The binder covers a surface of an ASCH domain-containing protein from Xanthomonadaceae that takes in a short strand, several loops and the faces of neighbouring helices. Much of it is hydrophobic or aromatic, with polar and charged side chains mixed in. The starting design is a 66-residue minibinder with three strands and two helices. All structures and binding outcomes here are computed predictions, not measurements.

Target sequence: MTHVSTSYAIGQRWRCLGRHAAETPVLTINRIDQHPLGGEILHVSVTNAHIRHPGLRNGVITTFAHLPIIGQVLERSDAELVGQGMPDPAYLDGYHQWKQAFDAGHAGSYGIPLAEILDLIEMMLAKRDTGH

Starting design: MEEDYFLYLLVLFEDKSGNYSLFVFPPAKSEEELEERVEELRRTSGSGEVYVFRISAEEYRRLMEI

Predicted structure:
């Protein structure tokens, strides 16, 4: 039996458009779930980000362990396949938290450009430090 | 509201190793439902930390491209 992959597979690394020239984020596909209403949910991690963190330590977060996205994020981020690798198990705790909410009908996935997701993460981390 | 939802949540989860995850919930139908969702998230987080942020309907629609 011959198997042909059509678009996305676990382990793929996709370079995406960031928020500026020095930010060249890379998405690694760690897991692929099938959405009950159709389509795939890609569980990705991000590296090569420059997420400003006002209360920390290094001032910048360069990795983000788990985001649930649909394939349009890659399309909308000018994504280019640049490699293959093993999934990093660091995503698992976030995945399991998401999965419990998803099974209860309470969680979703992102469809906006990665650059906009990075802006959102940066804003949320800033709000976390103010007790909100 | 078109969809019976009143409150919109965005969730940042930080596990015990400092790894971050981000996901969005559909809006809650009431403040009571919102509080129940937050309590459930905290109960099921294990040793991680849950940060919950309320967002506007407009912000939610933008994230979900509705």
């Amino acid at each position: 039996m011959t198997h042909v992959s059509t678009s996305y597979a676990i382990g793929q690394r996709w370079r995406c458009l960031g928020r500026h020239a020095a930010e060249t984020p890379v998405l690694t596909i760690n897991r692929i779930d099938q959405h009950p209403l159709g389509g795939e949910i890609l569980h990705v991690s991000v590296t090569n980000a420059h997420i400003r963190h006002p209360g920390l330590r290094n001032g910048v977060i360069t990795t983000f362990a788990h985001l649930p996205i649909i394939g349009q994020v890659l399309e909308r981020s000018d994504a280019e396949l640049v490699g293959q690798g093993m999934p990093d198990p660091a995503y698992l705790d976030g995945y399991h938290q998401w999965k419990q909410a998803f099974d209860a009908g309470h969680a979703g996935s992102y469809g906006i450009p990665l650059a906009e997701i990075l802006d959102l993460i940066e804003m949320m981390l800033a709000k976390r430090d103010t007790g909100h | 509201m078109e969809e019976d939802y009143f409150l919109y949540l965005l969730v940042l989860f930080e596990d015990k190793s400092g790894n971050y995850s981000l996901f969005v919930f559909p809006p809650a139908k009431s403040e009571e439902e919102l509080e129940e969702r937050v309590e459930e998230l905290r109960r099921t987080s294990g040793s991680g930390e849950v940060y919950v942020f309320r967002i506007s309907a407009e912000e939610y629609r933008r994230l979900m491209e509705i």

Each step makes substitutions in the parent, the best design so far. Target residues are marked as such; all others belong to the binder.

## Step 1: F25T

F25, on the second strand, rests against target H106. With threonine there, predicted affinity is essentially unchanged, and the parent stays. T25 still reaches that histidine, so the contact does not seem to need a ring.

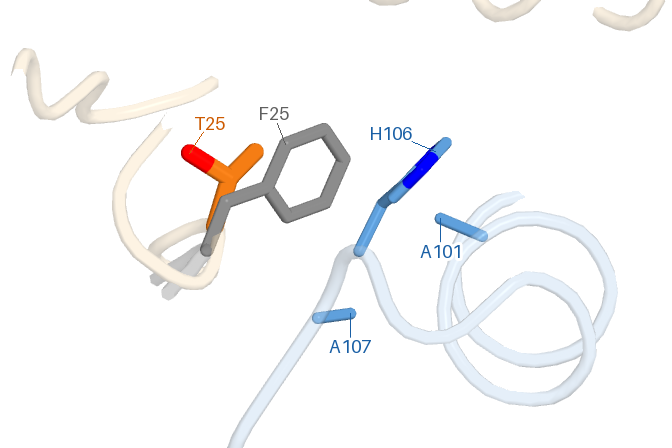
F25T, with the old side chain in gray, the new one in orange and target A101, H106 and A107 in blue. Dashes in these pictures mark polar contacts in a single prediction; the text follows the consensus of the predictions, so the two can differ.

## Step 2: F13V

On the first strand, F13 lies against target D93, G94 and Q97. Predicted affinity holds about level, and valine is not adopted. V13 only grazes target Q97, but new contacts elsewhere, including Y20 with target L56, may compensate.

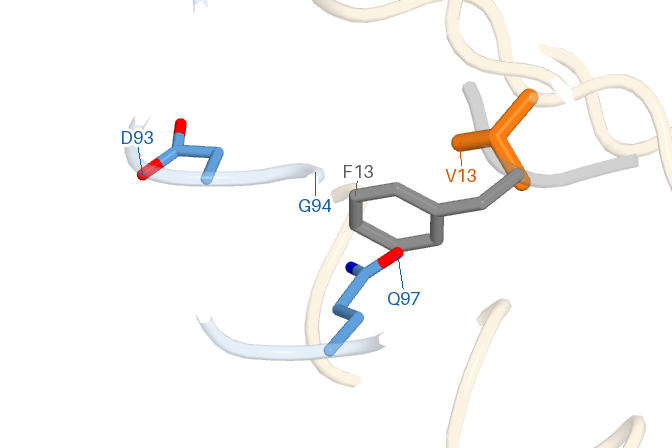
F13V beside target D93, G94 and Q97.

## Step 3: R37L

R37 reaches from the first helix to target H106. Leucine is expected to make little difference to affinity, so arginine remains. L37 has no steady partner on the target, suggesting that the original contact adds little.

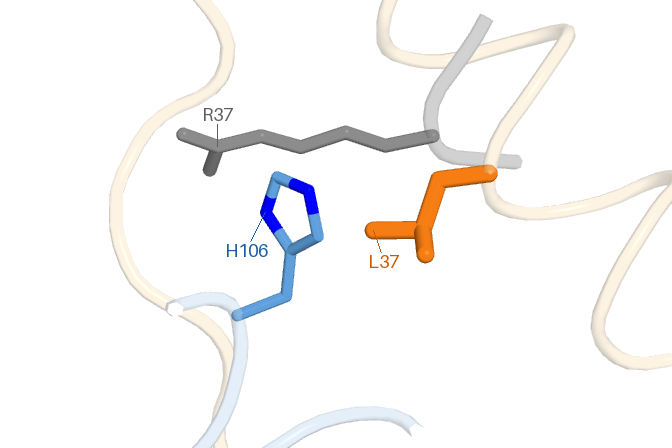
R37L with target H106.

## Step 4: F23H + V24L + Y51F

On the second strand, F23 touches target Q97 and W98, its backbone hydrogen-bonding to target Y110, which V24 also touches. Y51, on the third strand, has no steady contact. Predicted affinity rises sharply, and all three substitutions enter the parent.

H23 hydrogen-bonds to target H66 and sits against target G94 and W98. L24 keeps target Y110 and adds a backbone hydrogen bond to target G108, while F51 meets target L56 and L125. Better polar pairing and more buried hydrophobic surface may both help, though no single substitution can be credited.

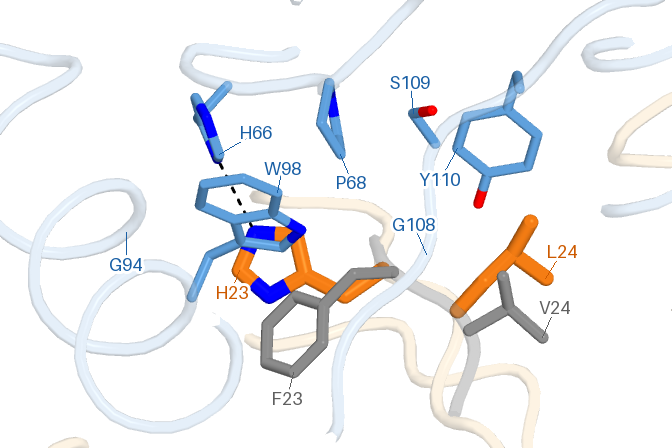
F23H + V24L among target H66, P68, G94, W98, G108 and Y110.

## Step 5: V50R + F53Y

Both positions are on the third strand, where V50 has no steady contact and F53 lies on target I121, M124 and L125. The pair is expected to reduce affinity greatly and is dropped. R50 only brushes target Q97, and Y53 touches target M124 and R128, leaving the other two hydrophobic residues. The hydroxyl may suit that patch poorly, although the arginine could also be responsible.

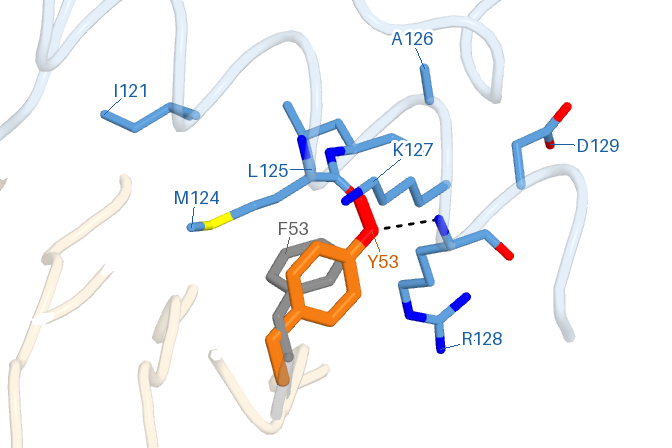
F53Y beside target I121, M124, L125 and R128.

## Step 6: L24W

L24 contacts target G108 and Y110. Predicted affinity falls with tryptophan, so leucine stays. W24 keeps those contacts and adds a hydrogen bond to the backbone of target S109, but L12 loses target L125 and L63 loses its backbone bond to target G111. The bulky ring may fit locally at the expense of the wider interface.

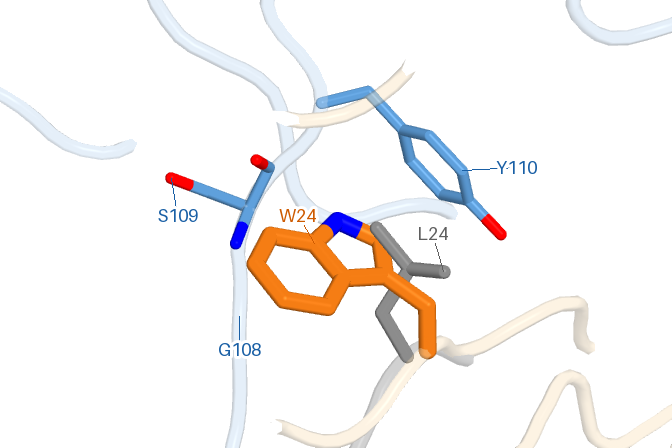
L24W against target G108, S109 and Y110.

## Step 7: F51Y + Y60N

F51 sits against target L56 and L125, while Y60, on the second helix, skims target G108. These substitutions are expected to reduce affinity, and neither is kept. Y51 touches target R128 instead of the leucines, and N60 makes no steady contact. L12 also leaves target I121 and L125, so lost hydrophobic packing is a plausible cause.

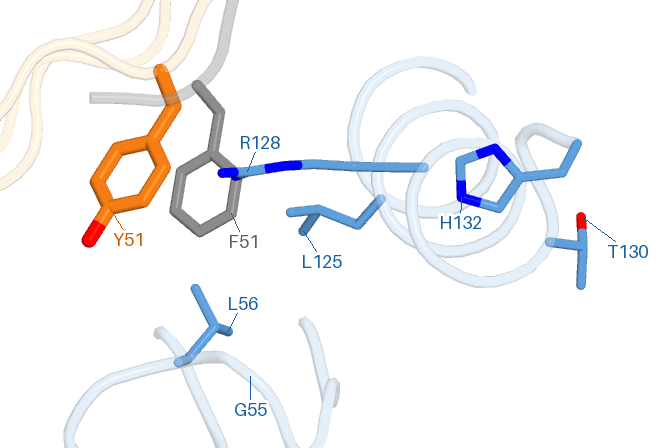
F51Y with target G55, L56, L125 and R128.

## Step 8: P26R + L63V

P26, in the loop after the second strand, touches target H106 and A107. L63, on the second helix, contacts target I112 and L120 and has a backbone bond to target G111. Predicted affinity rises, making this the new parent.

R26 hydrogen-bonds to the backbone of target G105 and, through its own backbone, to target H106. V63 gives up target L120 but keeps the rest. Proline has no backbone NH, so replacing it may help the two loops pair, though this step does not separate the substitutions.

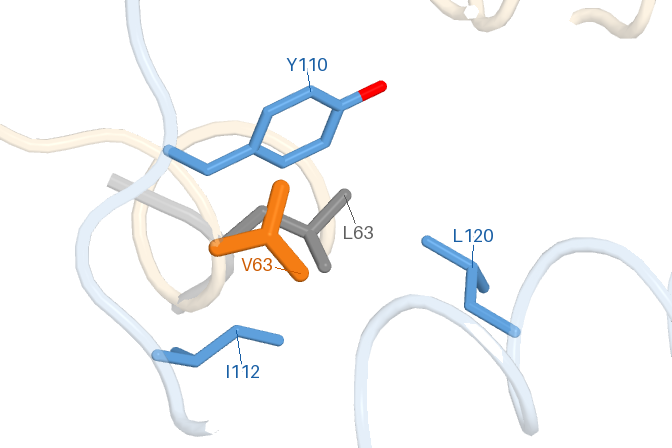
L63V near target Y110, I112 and L120.

## Step 9: Y20F + S47D

Y20, on the second strand, touches target I61 and pairs with the backbone of target A65. Loop residue S47 has a backbone hydrogen bond to target R57. Predicted affinity falls, and the parent stands. F20 gains target L56, F64 and H66, whereas D47 loses the arginine despite its complementary charge. That loss, together with L12 leaving target L125, may outweigh the gains.

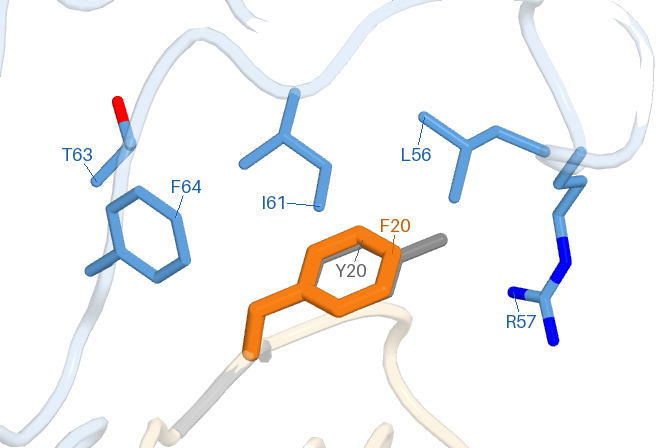
Y20F among target L56, R57, I61 and F64.

## Step 10: L24I + R26P

L24 bonds to the backbone of target G108 and touches target Y110; R26 hydrogen-bonds to target G105 and H106. The combination is expected to reduce affinity and is set aside. I24 keeps its partners and adds target S109, while P26 rests on target H106 and A107 without those hydrogen bonds. Their loss is a likely cost, although isoleucine's branching could also matter.

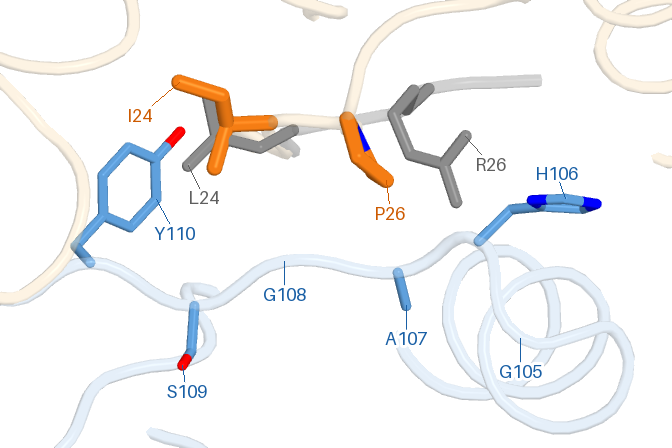
L24I + R26P along target residues G105 to Y110.

## Step 11: Y20T + R26F

Y20 leans on target I61, and R26 bonds to target G105 and H106. Predicted affinity falls steeply, leaving the parent in place. T20 keeps its backbone pairing but trades target I61 for F64, and F26 holds target H106 but not G105. Both L10 and L12 lose target I121, which suggests a loosened hydrophobic centre.

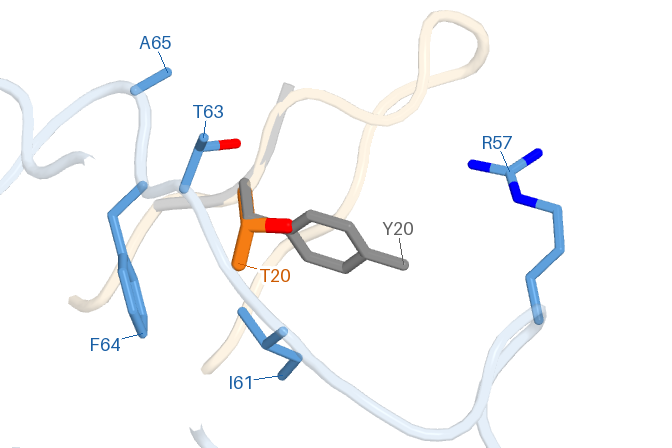
Y20T beside target I61, T63, F64 and A65.

## Step 12: N19F + L24F + R62L

On the second strand, N19 touches target A65 and L24 meets target G108 and Y110. R62, on the second helix, forms a salt bridge with target E116. A large fall in predicted affinity rules out the set. F19 adds target A90 and F24 adds target S109, but L62 has no steady contact. The extra aromatic surface may fail to repay the lost charge pair.

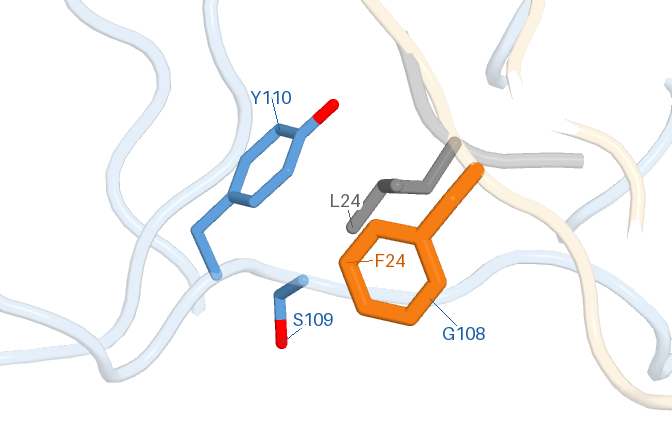
L24F against target G108, S109 and Y110.

## Step 13: L22V

L22, in the middle of the second strand, nestles among target F64, L67, Y110 and I121. Valine is expected to reduce affinity and is not carried forward. V22 preserves the backbone bonds to target H66 and Y110, but its side chain no longer reaches target L67 or Y110. It is probably too short to fill this pocket.

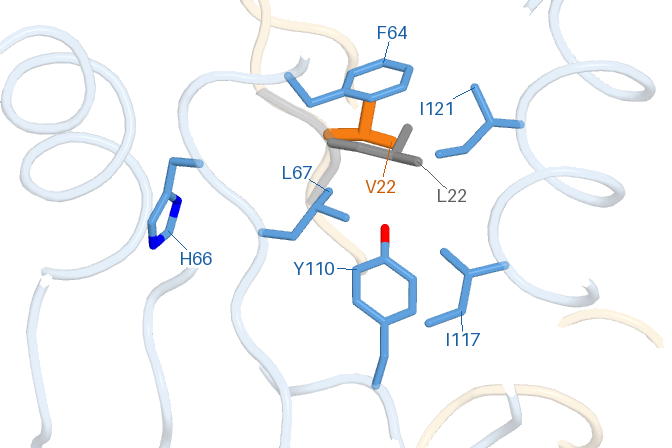
L22V among target F64, L67, Y110 and I121.

## Step 14: L10M + E14W + R26M

On the first strand, L10 contacts target Y110, L120, I121 and M124, and E14 forms a salt bridge with target R57. R26 bonds to target G105 and H106. Predicted affinity falls far below that of the parent, which is retained. M10 keeps only target L120 and M124, W14 has no steady contact, and M26 loses target G105. Packing, charge pairing and hydrogen bonding may all share in the loss.

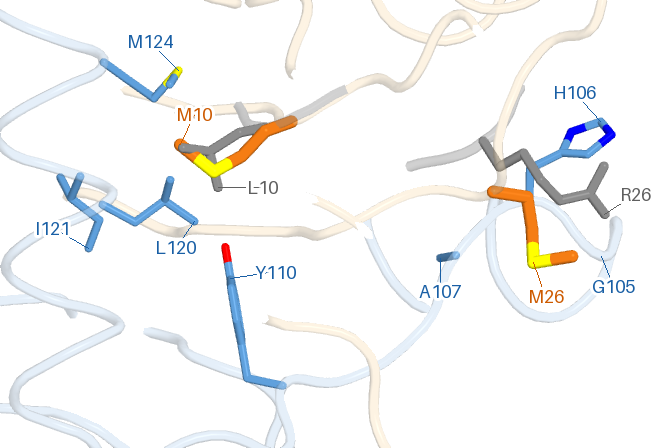
L10M + R26M with target G105, H106, Y110, L120, I121 and M124.

## Step 15: N19I + R62N

N19 lies against target A65, and R62 pairs with target E116. The change is expected to reduce affinity markedly and is discarded. I19 adds target T63, while N62 merely grazes target I112. As in step 12, the missing salt bridge is a likely cause, but both steps also make position 19 hydrophobic.

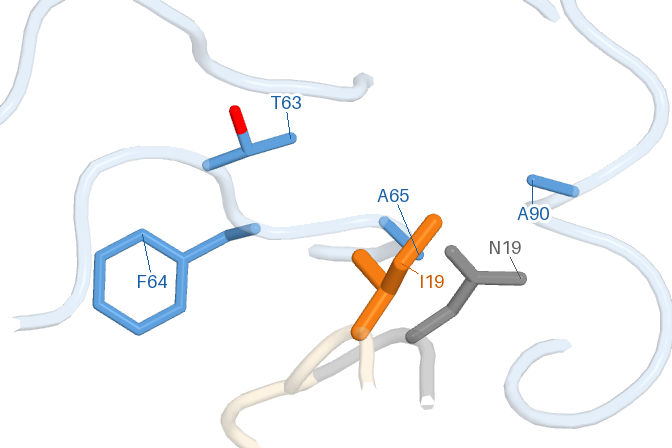
N19I near target T63, F64, A65 and A90.

## Step 16: R37Q

In the current parent, R37 has no steady contact with the target. Glutamine is expected to enhance affinity and is carried forward. Q37 only brushes target Q97, which does little to explain the result. The effect may be indirect, since F51 gains target R128 and V63 gains a backbone bond to target I112.

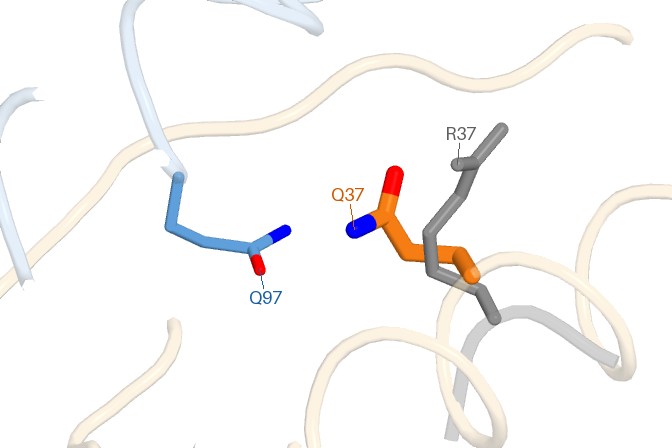
R37Q with target Q97.

## Step 17: E14L + S47T + F51L

E14 forms a salt bridge with target R57, which S47 lightly touches, and F51 contacts target L56, L125 and R128. Predicted affinity falls, so none is kept. L14 and T47 have no steady partners, L51 retains only target R128, and E49 also lets go of target R57. Releasing that arginine and uncovering the target's leucines could each contribute.

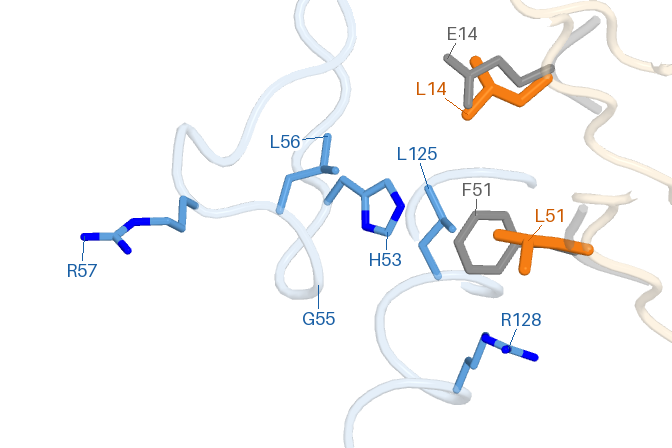
E14L + F51L with target L56, R57, L125 and R128.

## Step 18: A28Y + F51Y + E59F

Loop residue A28 grazes target H106, and E59, on the second helix, grazes target L120. F51 lies against target L56, L125 and R128. Predicted affinity falls substantially, and the parent is unchanged.

Y28 and F59 make firmer contact with the same partners, while Y51 keeps both leucines and hydrogen-bonds to the backbone of target G55. However, L10 loses target I121, F25 loses target W98 and R26 loses target G105. The larger side chains may unsettle contacts worth more than those they add.

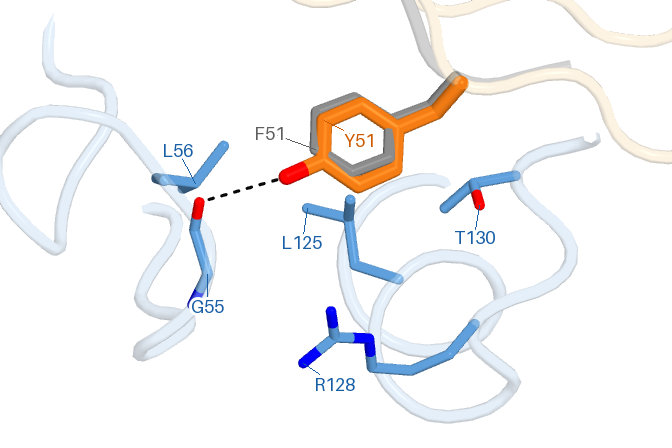
F51Y beside target G55, L56, L125 and R128.

## The final design

The best design is the one from step 16, carrying F23H + V24L + P26R + R37Q + Y51F + L63V. Its predicted affinity is far above that of the start, and its interface is modelled with confidence.

Final sequence: MEEDYFLYLLVLFEDKSGNYSLHLFRPAKSEEELEEQVEELRRTSGSGEVFVFRISAEEYRRVMEI

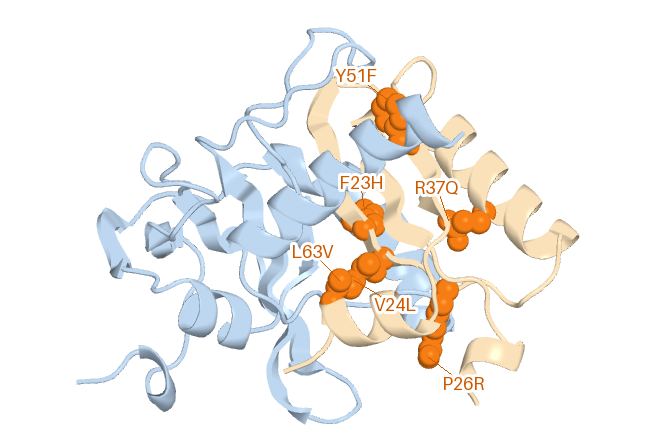
The final complex, with the target in pale blue, the binder in pale orange and side chains that differ from the start as orange spheres.

## What this target wants

The predictions favor a binder whose backbone pairs with the target's: positions 20 and 22 with target A65 and H66, 24 with target G108, 26 with target H106, and 63 with target G111 and I112. Alongside, leucines at 10, 12 and 22 and phenylalanines at 51 and 53 cover the hydrophobic surface around target L56, F64, Y110, I121, M124 and L125. Single substitutions support leucine over valine at 22 and over tryptophan at 24.

The favored polar contacts are H23 with target H66, R26 with target G105, and salt bridges from E14 to target R57 and from R62 to target E116, though the evidence for each comes from combined substitutions. Glutamine is favored at 37 despite making little contact.

The predictions argue against giving up either salt bridge, returning proline to 26, or placing tyrosine at 51 or 53. They also discourage adding bulk simply to touch more of the target, because local gains repeatedly come with losses elsewhere in the interface.